User: The target is a bacterial four helix bundle protein, with this sequence: MSAKIRTHRDLEVYQKTFDAAMQIFEVSKQFPKEETYSLTDQMRRSSRSVCSNLAEAWRKRRYEGAFISKLSDCEGEAAETQVWLEFAVKCRYMKRDEAAVLYKIYDEVIGTFVGMINHPETRVIRKKITGQQSDSVML

The starting nanobody, numbered sequentially like the target, is: QLQLVESGGGLVQAGGSMRLSCAASRNFTGYSMGWHRQAPGKQRELVAKIFGLLTIYADSVKGRFTISRDNTKNTVYLQMNSLKVEDTAVYYCAAEPYNGDDAYWGQGTQVTVSS

Co-folded model of the target and the binder:
């Protein structure tokens, strides 16, 4: 039976991006000190921003334009995080196979955000619709 | 220095299960923890690794093996189910720093799967 989605934390895509951001936090602890205010800072910021923008989108979902705009921000921050992963590998701060796992997670997450942007009617707050069979939504 | 001690190996019949343990001498925060194996005459290969909240498995063990950890005991586990004769090897625990510095290796534990 599908879980009800009451807050942004119940979204599978939120859980995936939160876990990915926590992994980026852990991996970046080993980055050189010279990156503290550069790659490390940017990478942590962008990965966390996916999560915060998604929470904001969820709270604004009664307004389709606002919902789509914040999801577009999520998509952008996810793509930016992929760029930072590429740099981390090229600078030899991360192992290629481990970065690839995170990169793929953000690919899947971007696909989910694109789907939500293209079908906002499944997430925008609307009148109860007689005949809807479940609270399940495509993510 | 980080020291790793494997345990739990031995003889098991095909289709059986076995759990390997790898005890670390200290906290392994900042390390990708994993299991590699080497069969006679073959190169050592990655079996599974766990890094933070994420895992990587070799295709040959997906769905049969599970890597896990207990940070309070500084221990990593490999649960091996539906064992096959092809899984026979010496299994090594490895601790690999995220930054790509040299890994620490255990001495290995033999797993023998009989038909």
């Amino acid at each position: 039976m599908s879980a009800k989605i009451r807050t942004h934390r119940d979204l599978e895509v939120y859980q995936k991006t939160f876990d990915a951001a926590m992994q980026i936090f852990e991996v970046s602890k080993q980055f050189p000190k010279e990156e503290t205010y550069s790659l490390t800072d940017q990478m942590r910021r962008s990965s966390r921003s996916v999560c915060s923008n998604l929470a904001e989108a969820w709270r604004k979902r009664r307004y389709e334009g606002a919902f789509i705009s914040k999801l577009s921000d999520c998509e952008g921050e996810a793509a930016e995080t992929q760029v930072w992963l590429e740099f981390a590998v090229k600078c030899r701060y991360m192992k290629r196979d481990e970065a690839a796992v995170l990169y793929k997670i953000y690919d899947e997450v971007i696909g989910t955000f694109v789907g939500m942007i293209n079908h906002p009617e499944t997430r925008v707050i609307r009148k109860k619709i007689t005949g809807q069979q479940s609270d399940s939504v495509m993510l | 220095q980080l020291q790793l001690v494997e345990s739990g190996g031995g003889l098991v019949q095909a289709g059986g299960s076995m759990r390997l343990s790898c005890a670390a001498s200290r906290n392994f925060t900042g390390y990708s923890m994993g299991w590699h194996r080497q069969a006679p005459g073959k190169q050592r290969e990655l079996v599974a690794k766990i890094f933070g909240l994420l895992t990587i498995y070799a295709d040959s063990v997906k769905g049969r093996f599970t890597i896990s950890r207990d940070n309070t005991k500084n221990t990593v586990y490999l649960q091996m189910n539906s064992l096959k004769v092809e899984d026979t090897a010496v299994y090594y625990c490895a601790a690999e720093p995220y930054n790509g510095d040299d890994a620490y290796w255990g001495q290995g534990t033999q797993v023998t799967v009989s038909s």

Advisor: The structures discussed here are computed rather than measured, so read every effect on binding as a prediction.

User: What does the binder mutation E96S do in CDR3?

Advisor: Computed binding goes up sharply. The original glutamate rests against target K95 but also lies near the negative charge of target E98. Serine only grazes K95, and the likely benefit is relief of that repulsion. New backbone hydrogen bonds also appear, from binder G30 and Y98 to target Q30 and from binder P97 to target K95. This candidate becomes the baseline.

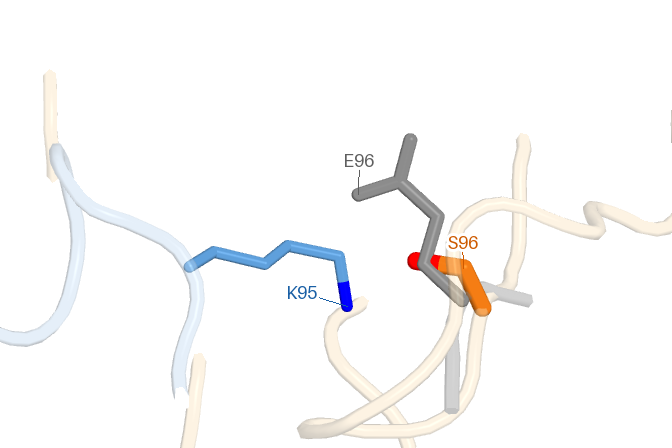
Binder mutation E96S beside target K95, with the old side chain in gray, the new one in orange and the target in blue. Here and below, any dashes link polar atoms that lie close in one sampled model; a bond that most other predictions lack is treated as absent in the text.

User: How about N99D in the same loop?

Advisor: It underperforms the baseline in silico by a wide margin. Binder N99 sits against target Q30 and Y93 and forms hydrogen bonds with Q30, including to its backbone. Aspartate keeps only faint contact, while binder Y98 loses its packing on target E26 and its backbone bond to Q30. Asparagine's side chain can donate a hydrogen bond to a backbone carbonyl and aspartate's cannot, which may explain the drop.

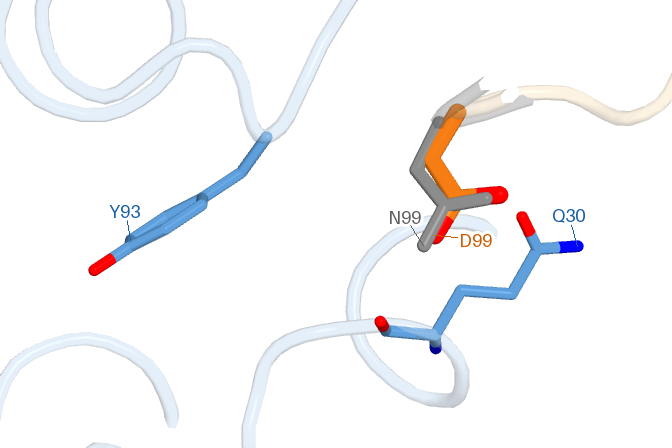
Binder mutation N99D with target Q30 and Y93.

User: What happens with T55M in CDR2?

Advisor: Predicted affinity is lower, so T55 stays. Threonine and methionine both just brush target V101, and the contacts don't explain the difference.

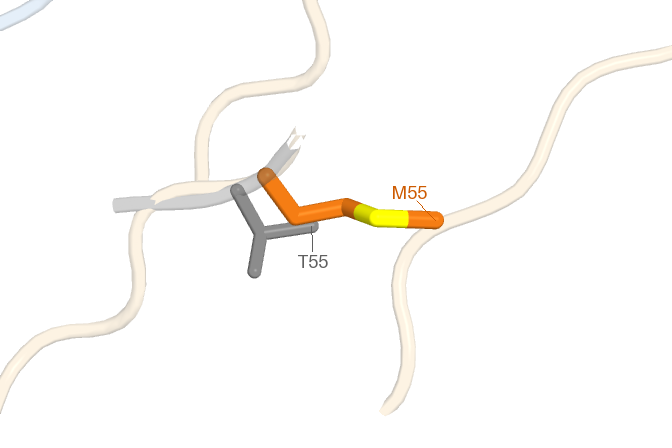
Binder mutation T55M, with no target residue near enough to be drawn.

User: And L54G, next door?

Advisor: By the model, this candidate is far less likely to bind. Leucine nestles against target Q23, V101, L102 and I105, a largely hydrophobic patch on the helices. Glycine has no side chain to cover that surface and retains only a slight touch on V101. The lost packing is the probable cause.

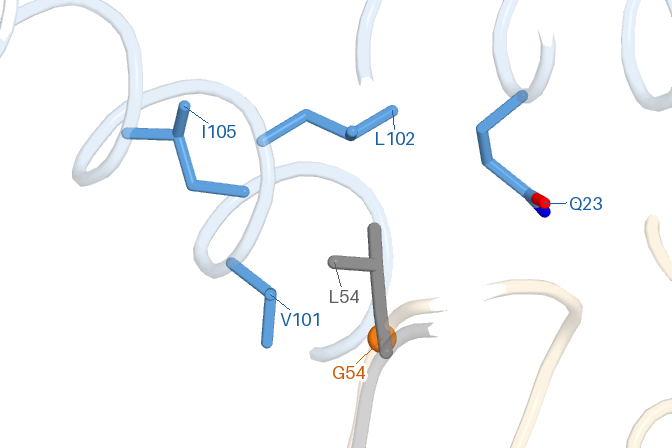
Binder mutation L54G with target Q23, V101, L102 and I105.

User: How does G52A, also in CDR2, compare?

Advisor: Computed binding goes down. Glycine lightly touches target Q23, and alanine adds only marginal contact with E26 and V27. Binder L53 gains packing and a backbone hydrogen bond at target Q23 but leaves D19. Binder L54 also loses target I105, and binder G30 loses its bond to target Q30. The added methyl group seems to disturb its surroundings at a net cost.

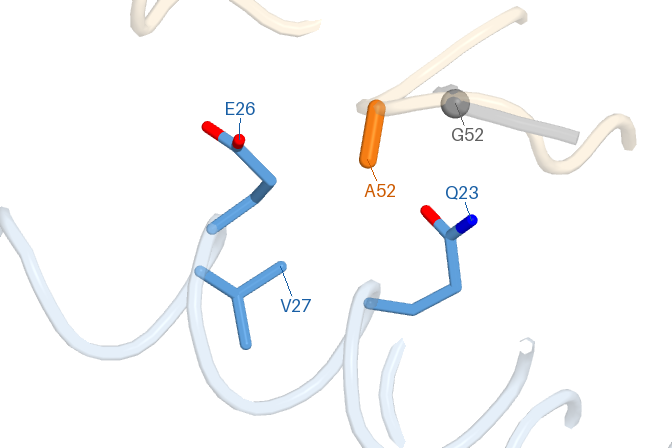
Binder mutation G52A with target Q23, E26 and V27.

User: Back in CDR3, what about Y98W?

Advisor: Predicted affinity is much lower. The binder's tyrosine lies across target E26, V27 and Q30, with its backbone hydrogen bonded to Q30 and K95. With tryptophan, the nanobody cannot be placed reliably on the target. The larger ring system may not fit, though there are no dependable new contacts to confirm that.

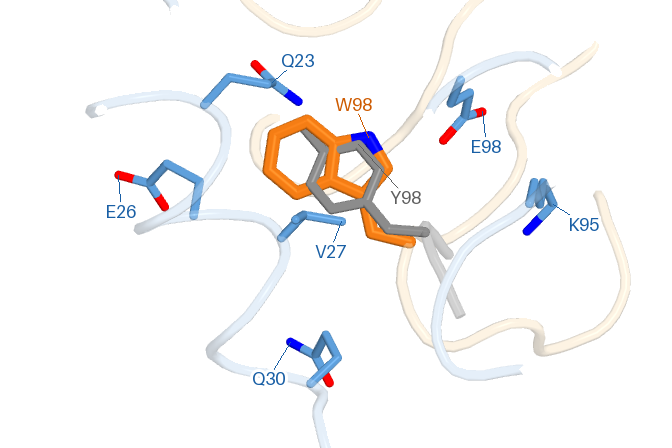
Binder mutation Y98W among target residues including E26, V27, Q30 and K95.

User: What does F51I do in CDR2?

Advisor: It heavily underperforms in silico. Binder F51 presses against target E98 and V101, whereas the isoleucine candidate has no trustworthy binding orientation. Isoleucine is hydrophobic too, but branched and shorter, so the reach or flatness of the ring probably matters.

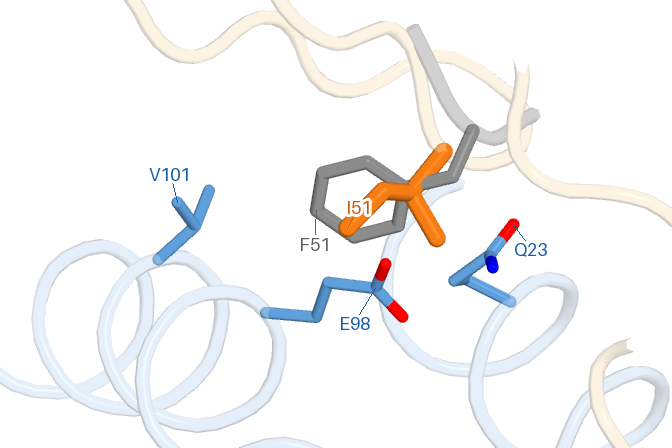
Binder mutation F51I laid onto the baseline pose, with target Q23, E98 and V101.

User: How does Y98F fare?

Advisor: The model makes it less likely to bind than the baseline. Phenylalanine preserves the packing on target E26, V27 and Q30 and the backbone bond to K95, but the backbone bond to Q30 disappears. Only a hydroxyl has been removed, so that group may help indirectly by positioning the ring and its loop.

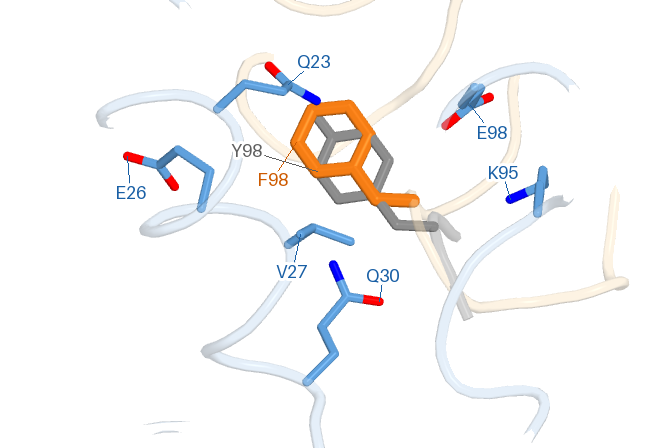
Binder mutation Y98F with nearby target residues, including E26, V27, Q30 and K95.

User: What about L54H/Y98D together?

Advisor: Computed binding falls steeply, and no reliable complex emerges. Histidine puts a more polar group where leucine meets target V101, L102 and I105. Aspartate removes the binder's aromatic ring and would bring a negative charge near target E26. Either could hurt, and this candidate cannot separate them.

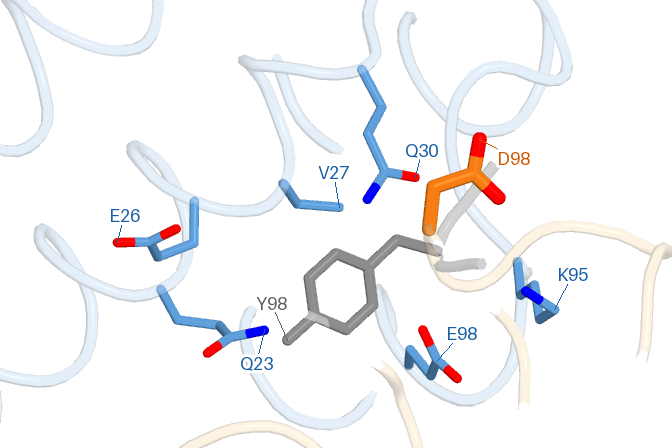
Binder mutation Y98D laid onto the baseline pose, near target E26, V27, Q30 and K95.

User: And F51Q?

Advisor: This candidate has far lower predicted affinity. A flexible, polar side chain replaces the ring that lies on target E98 and V101, and the binder's placement becomes uncertain. Together with F51I, that suggests this spot prefers a broad aromatic surface.

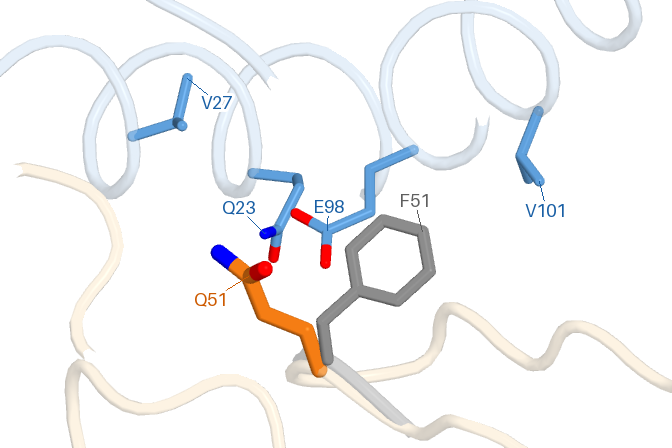
Binder mutation F51Q laid onto the baseline pose, with target Q23, V27, E98 and V101.

User: What happens with N99S?

Advisor: It outperforms the baseline in silico. Serine keeps asparagine's hydrogen bonds and packing with target Q30, and trades packing on target Y93 for a hydrogen bond to that residue's backbone. A small, neutral hydrogen bond donor appears to suit this spot, which also fits the result for aspartate. The baseline is now E96S/N99S.

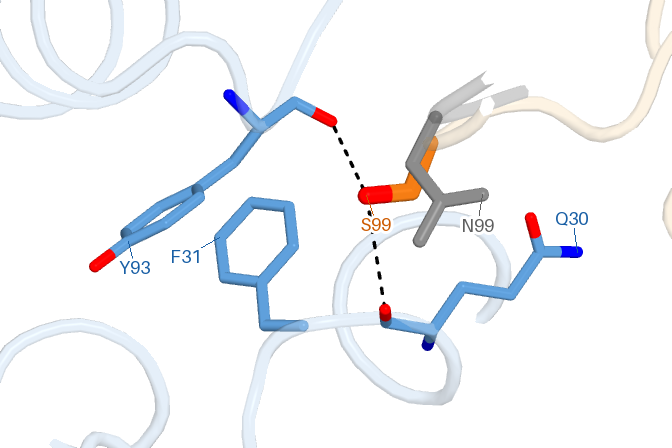
Binder mutation N99S with target Q30, F31 and Y93.

User: How does L54P/Y98I compare with that?

Advisor: It is much less likely to bind, by the model, and has no dependable pose. Proline restricts the CDR2 backbone where leucine covers the target's hydrophobic patch, and isoleucine lacks the ring that spans target E26, V27 and Q30. Both are plausible causes, but their shares are unknown.

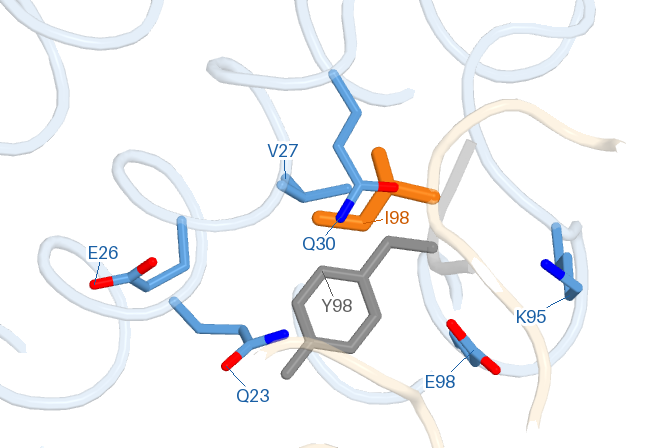
Binder mutation Y98I laid onto the baseline pose, near target E26, V27, Q30 and K95.

User: What about F51S/G100E, across CDR2 and CDR3?

Advisor: There is a large drop in computed binding. Serine hydrogen bonds to target E98 but gives up the ring's packing on E98 and V101, while binder E100 keeps glycine's backbone bond to target K95.

The nanobody also shifts. Its L53 moves from target D19 to E26, and its L54 loses target I105 while picking up E98. Binder Y98 comes off target E26, and binder S99 gains a backbone bond to target R92. Harm from losing the ring would match the other mutations at position 51, but G100E may contribute.

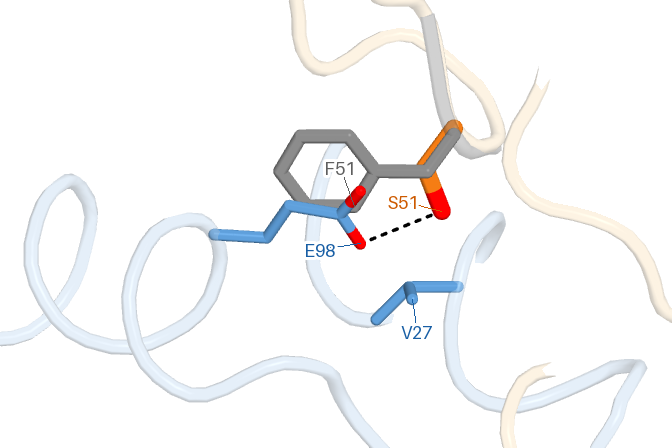
Binder mutation F51S, with the baseline laid onto the new pose, beside target V27 and E98.

User: And L54Y/G100K?

Advisor: Predicted affinity is higher. Tyrosine retains leucine's packing on target Q23, V101, L102 and I105 and adds hydrogen bonds to the backbone of target D19 and A20. Lysine keeps glycine's backbone bond to target K95. Nearby, binder S99 gains a side-chain hydrogen bond to target Q30 and now rests against Y93 instead of bonding to its backbone.

A ring that covers the hydrophobic patch while its hydroxyl reaches polar backbone atoms is a plausible explanation, but neither mutation is tested alone. Both join the baseline.

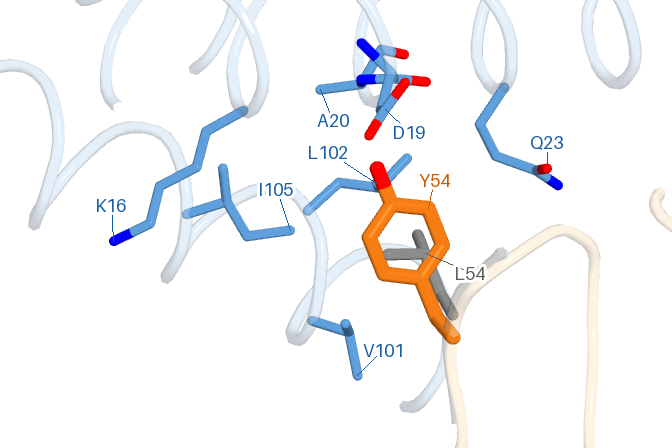
Binder mutation L54Y with target residues including D19, A20, Q23, V101, L102 and I105.

User: What does I56L/P97A do?

Advisor: The pair underperforms in silico, so the baseline stands. In CDR2, binder I56 contacts target D97, E98 and V101, and leucine loses E98. In CDR3, alanine preserves proline's backbone bond to target K95. The cost could come from the reduced packing, from a more flexible loop without proline, or from both.

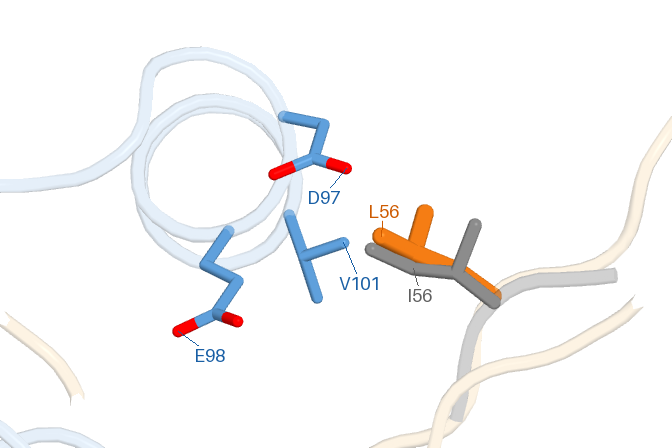
Binder mutation I56L with target D97, E98 and V101.

User: Which design is best overall?

Advisor: L54Y/E96S/N99S/G100K, which far outperforms the starting nanobody in silico and has a confidently predicted interface. Its sequence is: QLQLVESGGGLVQAGGSMRLSCAASRNFTGYSMGWHRQAPGKQRELVAKIFGLYTIYADSVKGRFTISRDNTKNTVYLQMNSLKVEDTAVYYCAASPYSKDDAYWGQGTQVTVSS

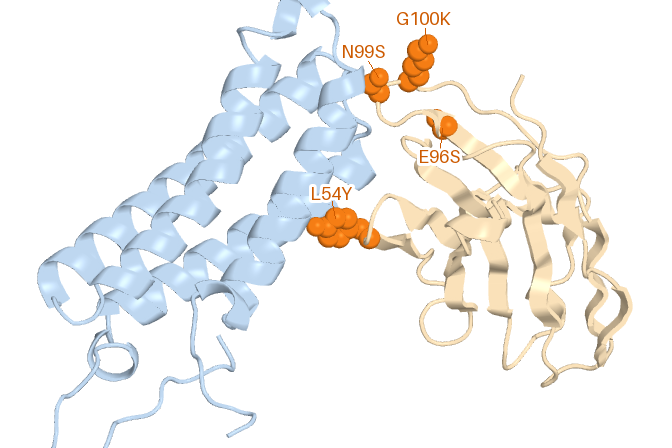
The whole final complex, with the target in pale blue, the binder in pale orange and the side chains of L54Y/E96S/N99S/G100K as orange spheres.

User: So what does this target want from a binder?

Advisor: In CDR2, the predictions favor substantial side chains over the helical surface around target V101. That means phenylalanine at binder position 51 and a residue at 54 large enough to reach target L102 and I105. Leucine does this, and tyrosine, favored in combination with K100, adds hydrogen bonds to the target backbone. Binder L53 and I56 extend the packing toward target D19 and D97.

In CDR3, they favor tyrosine at 98 across target E26, V27 and Q30, with small, neutral serines at 96 and 99. In the final model, binder S96 hydrogen bonds to target K95, binder S99 to target Q30, and the loop's backbone to both. Polar pairings complete the interface: binder K49 forms salt bridges with target D97 and E98, binder D101 pairs with target R92, and CDR1 residues G30 and S32 hydrogen bond to target Q30 and E98, respectively.

The predictions argue against acidic residues at binder positions 96 and 99, removing the side chain at 54, giving up the ring at 51, and replacing Y98, even with another aromatic. They also prefer leaving G52, T55 and the I56/P97 pair as they are.